User: What surface does this minibinder cover on the rhodanese domain of tRNA 2-selenouridine synthase from Nitrosomonas europaea?

Target: FIADTPLIDVRAPVEFTQGSLPGAVNLPILNDEERALVGTTYKQQGSEAAIKLGYEMVSGSVKQNRLQQWLDFIHQHPRAILYCFRGGKRSQITQQWLRDTGIDSPLITGGYKRARQFLISTID

Starting binder: QEELEEFLEEFKEEKKELKEELKELKEEGGSEEDLEFLKDEFFIDHFLFVAFNFGVDEDAIKKFKKLN

Advisor: A mostly helical surface, with a nonpolar stretch around target I51, Y55, I93 and W97 and a basic patch at R86, K89 and R90. The binder's second helix makes most of the contacts. All structures and binding changes here are computed predictions, not observations.

User: The starting binder is the current lead. True or false: F42I with D45Q would favor binding.

Advisor: False; predicted binding falls sharply, with no reliable pose. Binder F42 only grazes target R86, whereas D45 lies against target K89 and R90 and forms a salt bridge with R90. Losing that charge may be the cause, but the mutations aren't separated.

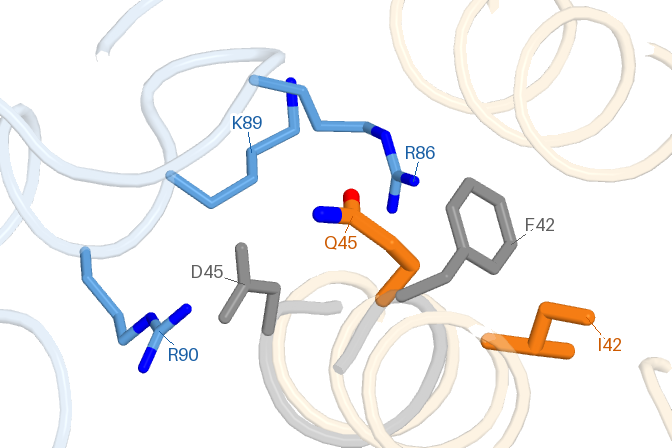
F42I and D45Q overlaid on the earlier pose near target R86, K89 and R90, with old side chains gray, new ones orange and target residues blue. Here and below, any dashes link polar atoms that lie close in one sampled model; a bond that most other predictions lack is treated as absent in the text.

User: Tell me plainly whether L18F helps or harms.

Advisor: Neither, really, in the prediction. The ring rests on target R86, which leucine hardly reaches, but binder F7 and E10 lose contact with target K89, perhaps offsetting the gain.

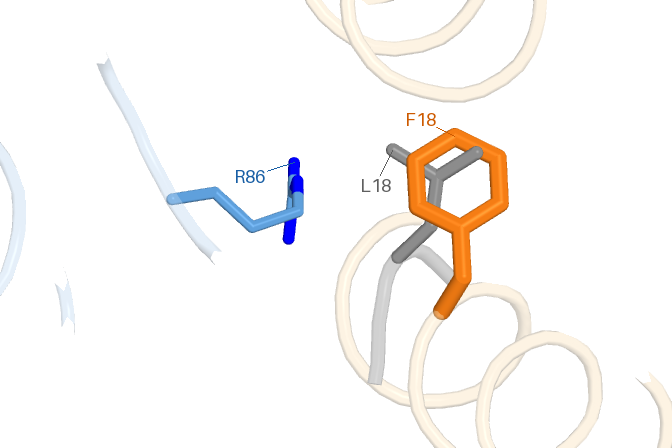
L18F beside target R86.

User: Would the A51L, N68L variant lose grip?

Advisor: Yes, its predicted grip loosens greatly, leaving no credible pose. Binder A51 nestles against target I51 and Y55, where leucine may be too bulky. The terminal N68 hydrogen-bonds to target S47, which leucine's side chain cannot do. This pair alone can't assign blame.

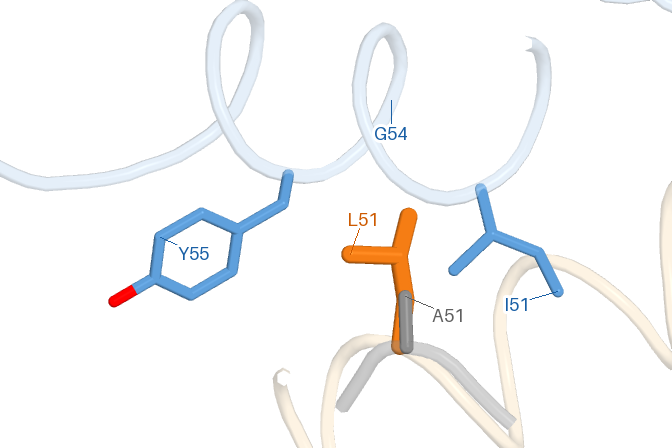
A51L near target I51, G54 and Y55.

User: If the binder carried L38I and A51L, would binding get stronger?

Advisor: No, it is expected to weaken greatly, again without a dependable pose. Binder L38 leans on target F85, and isoleucine's branching could disturb that fit. Still, the recurrence of A51L suggests crowding against target I51 and Y55.

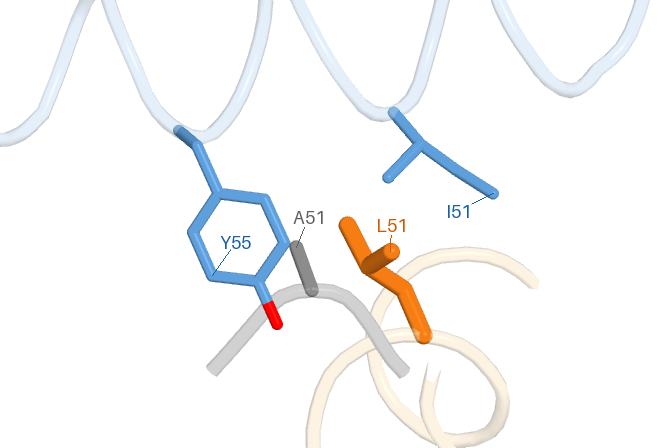
A51L beside target I51 and Y55.

User: What happens to binding in the F52V, V56M variant?

Advisor: It likely stays put, by prediction. Valine keeps F52's contacts with target I93 and W97 but gives up Y55 and V58. Methionine, like binder V56, lies against target K52 and Y55. Binder L48 gains target I29 and I93, possibly compensating for the lost ring.

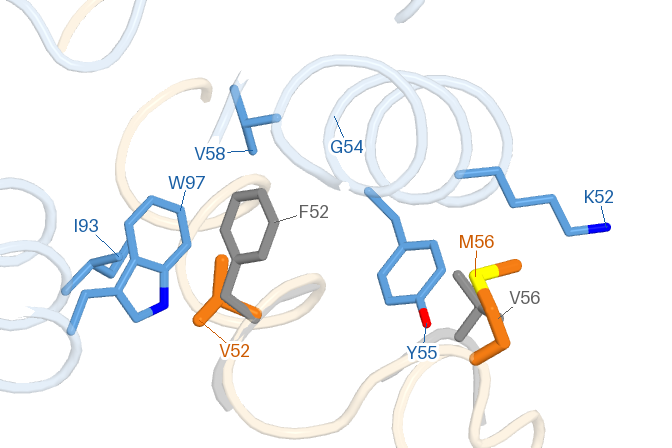
F52V and V56M among target K52, Y55, V58, I93 and W97.

User: True or false: relative to the current lead, E14K with L48I would favor binding.

Advisor: False; predicted binding is about the same. Reversing the charge on binder E14, in the first helix, removes its salt bridge to target K89. Isoleucine keeps target L30 and trades G54 and R90 for I93. Binder F7, E21 and F37 also shed contacts, so the contacts don't readily explain this tolerance.

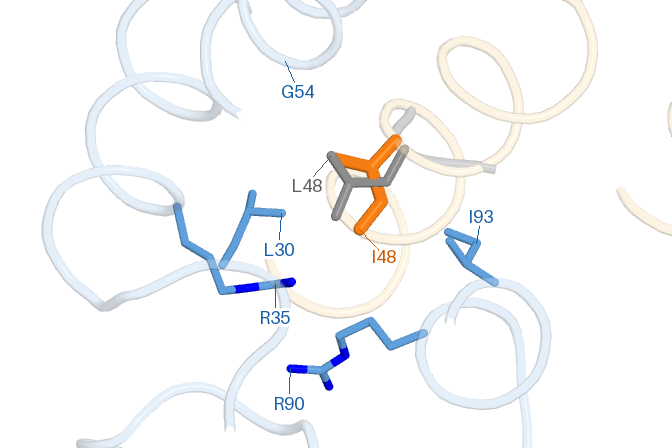
L48I near target L30, G54, R90 and I93.

User: Does F47G with F49E help or harm?

Advisor: It harms predicted binding, and the pose becomes uncertain. Binder F47 fits against target Y42, S47, A50 and I51, and F49 against K89 and Q92. Glycine removes a ring and tends to destabilize helices, while glutamate replaces the other ring with a charge. Either could be responsible.

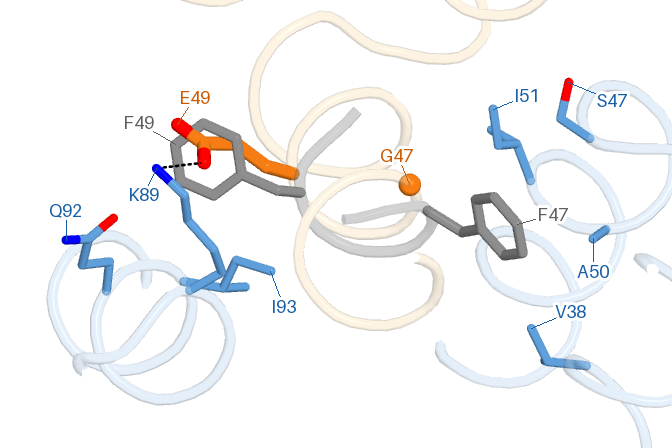
F47G and F49E near target S47, A50, I51, K89 and Q92.

User: Would F37L with A51I loosen the grip?

Advisor: Yes, greatly, according to the prediction, and no trustworthy pose emerges. Binder F37 covers target V14, E15, Q18 and R35, with a backbone hydrogen bond to R35. Leucine may fill that space less well, but this is also another enlargement of binder A51.

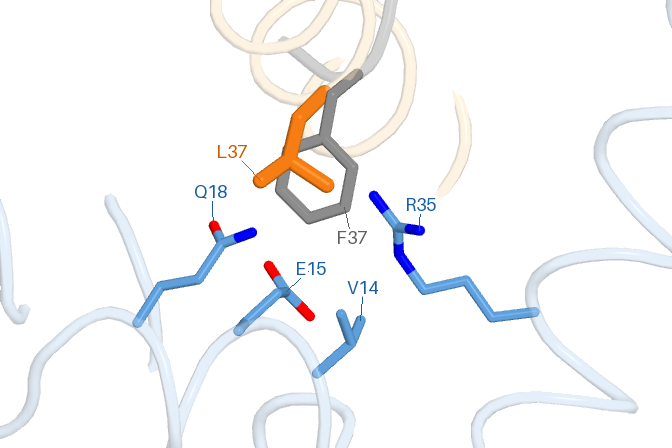
F37L among target V14, E15, Q18 and R35.

User: Would N68L alone make binding stronger?

Advisor: Yes, it is predicted to get stronger, and this variant becomes the current lead. The hydrogen bond to target S47 gives way to glancing contact with Y42 and S47, and binder E36 stops packing against target K43. Those changes don't explain the gain. The result does point to A51L as the problem in their earlier pairing.

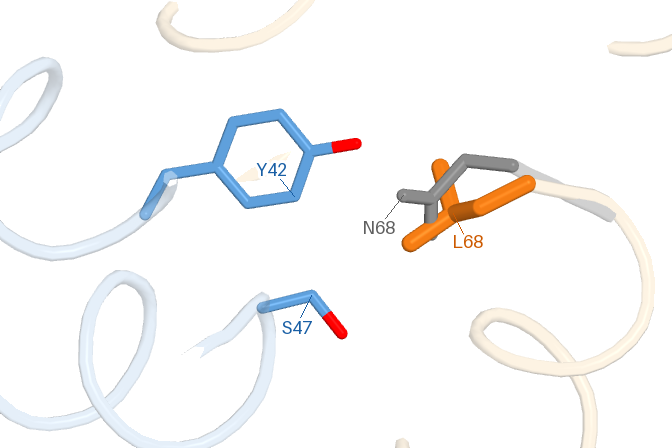
N68L near target Y42 and S47.

User: What happens with E36K and L48N?

Advisor: Modelled binding likely stays put. Binder E36 and D40 both lose their salt bridges to target K43, suggesting these are dispensable. Asparagine touches target L30, as leucine does in the current lead, and binder F49 gains target I93.

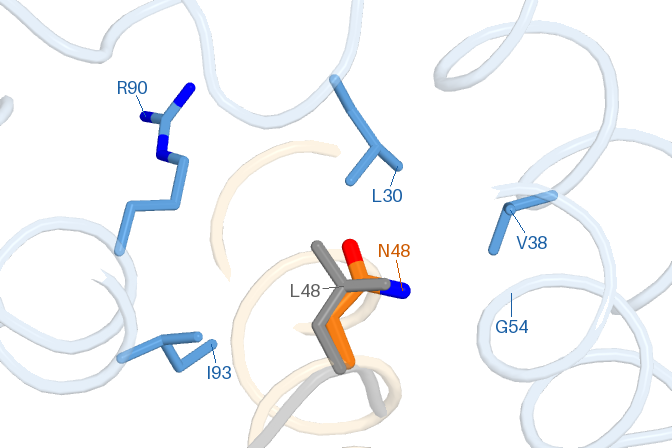
L48N near target L30, V38 and I93.

User: True or false: E21M with E58Q would favor binding.

Advisor: False; computed binding is essentially unaffected. Methionine replaces E21's salt bridges to target R86 and K113 with packing on both. In the third helix, glutamine gives up a salt bridge to target K52 but turns a like-charge encounter with target E48 into a hydrogen bond. Binder E41 and D45 also pair with target R35, so gains and losses may balance.

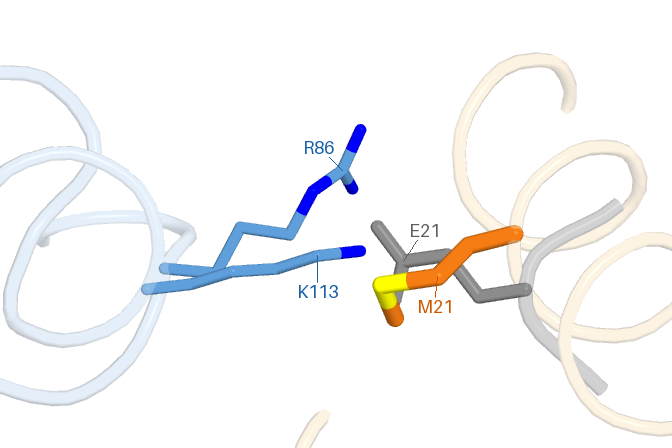
E21M beside target R86 and K113.

User: Plainly, does E21R with E41L help or harm?

Advisor: It harms predicted binding severely, with no convincing pose. Arginine brings positive charge to where binder E21 pairs with target R86 and K113. Leucine removes E41's salt bridge to target R90 and puts a nonpolar group near target E15. Repulsion and a poor match to polar surroundings are both plausible.

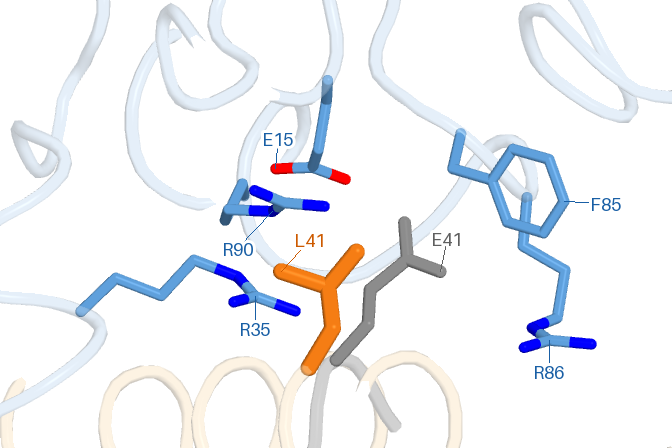
E41L overlaid on the earlier pose near target E15, R35, F85 and R90.

User: Would the F52M, E58H variant lose grip?

Advisor: No, its predicted grip stays about the same. Methionine keeps target V58, I93 and W97 but loses Y55, while binder L48 and F49 pick up target I93. Histidine makes no lasting contact, dropping both the attraction to target K52 and the repulsion from E48. As with valine, binder position 52 seems to manage without a ring.

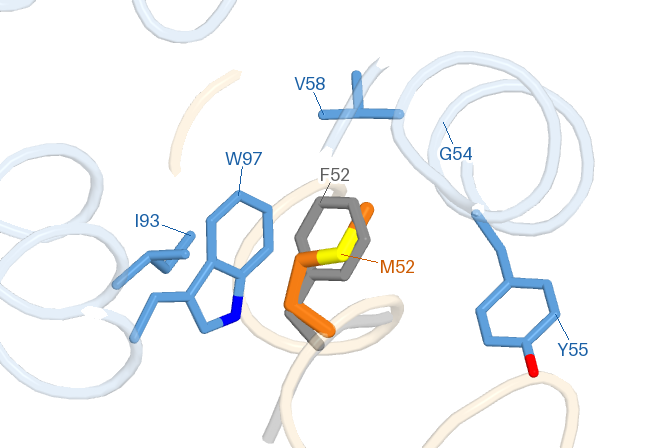
F52M among target Y55, V58, I93 and W97.

User: Would F7H with E21D strengthen binding?

Advisor: No, it is predicted to weaken instead. Histidine skims target K89 just as F7 does in the current lead, and aspartate keeps the salt bridges to target R86 and K113. The contacts leave the loss unexplained.

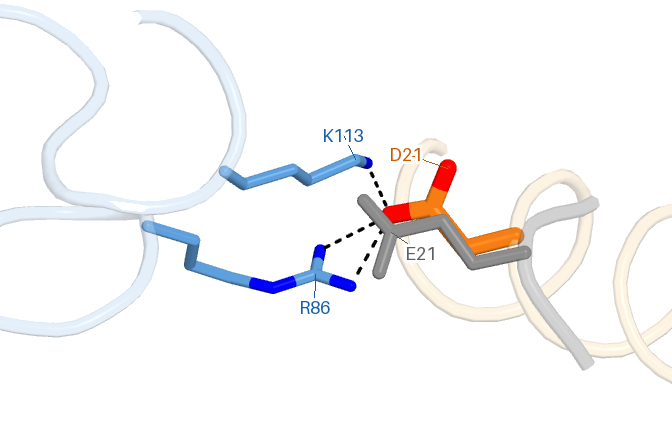
E21D beside target R86 and K113.

User: What happens with L18F and E41S?

Advisor: Predicted binding likely goes up, and both mutations join the current lead. Binder E41 touches target F85 and pairs with R90, but sits close to the like-charged E15. Serine instead hydrogen-bonds to target E15 and R35, and binder F37 gains target Q18. F18, like leucine, only brushes target R86. Since L18F made little difference earlier, relieved repulsion is a plausible cause, though E41S is never tried alone.

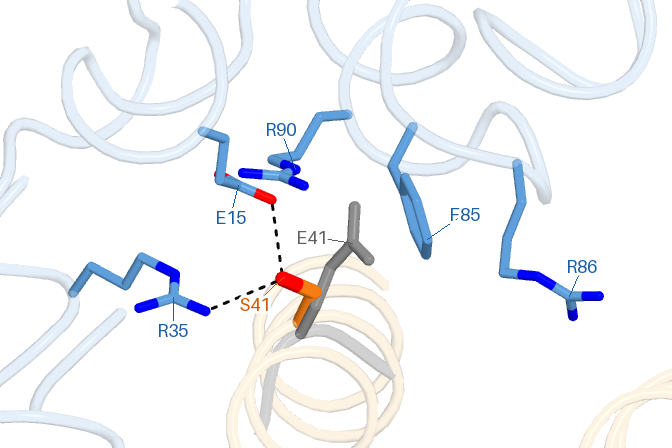
E41S near target E15, R35, F85 and R90.

User: True or false: Q1N with D45E would favor binding.

Advisor: True, as predicted, and both are carried forward. Neither residue at the binder's first position steadily touches the target. E45 keeps the packing on target K89 and R90 and the salt bridge to R90. Binder E10 regains target K89, and F49 reaches target I93. The longer acid may let the helix settle better, but its effect isn't isolated.

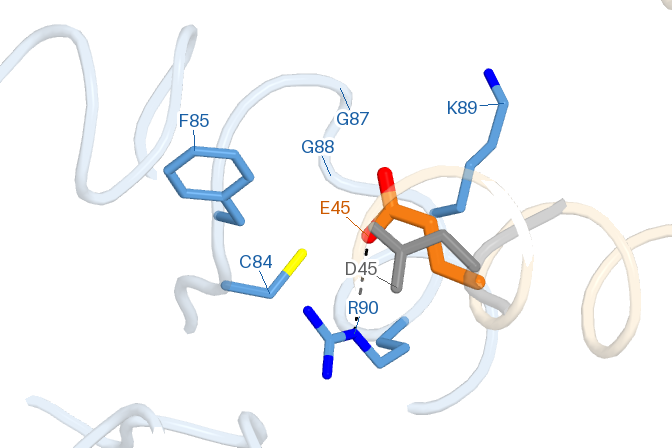
D45E near target G88, K89 and R90.

User: Which design comes out best overall?

Advisor: The one carrying Q1N, L18F, E41S, D45E and N68L. It has a confidently modelled interface and far better predicted binding than the start.

Final binder: NEELEEFLEEFKEEKKEFKEELKELKEEGGSEEDLEFLKDSFFIEHFLFVAFNFGVDEDAIKKFKKLL

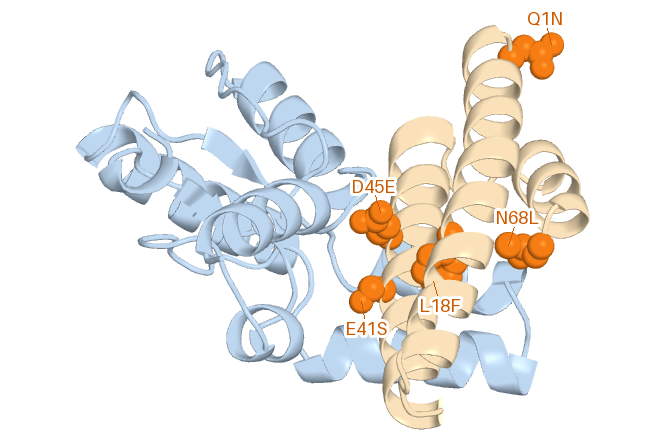
The final complex, with the target pale blue, the binder pale orange and the mutated side chains as orange spheres.

User: What does this target want from a binder?

Advisor: The predictions favor a second helix with an acid at position 45 for target R90, a small polar residue at 41 between target E15 and R35, and alanine at 51 against target Y55. They support keeping binder F37, F47 and F49, though none is changed alone, and leucine at the C-terminus. Binder position 52 accepts several nonpolar side chains against target I93 and W97, position 48 is tolerant, and the salt bridges from E14 and E36 appear optional.

The clearest thing to avoid is bulk at binder position 51. On evidence from paired mutations, the predictions also disfavor neutralizing position 45, stripping the rings from 47 and 49, putting leucine at 41, or aiming a positive charge from 21 at target R86 and K113.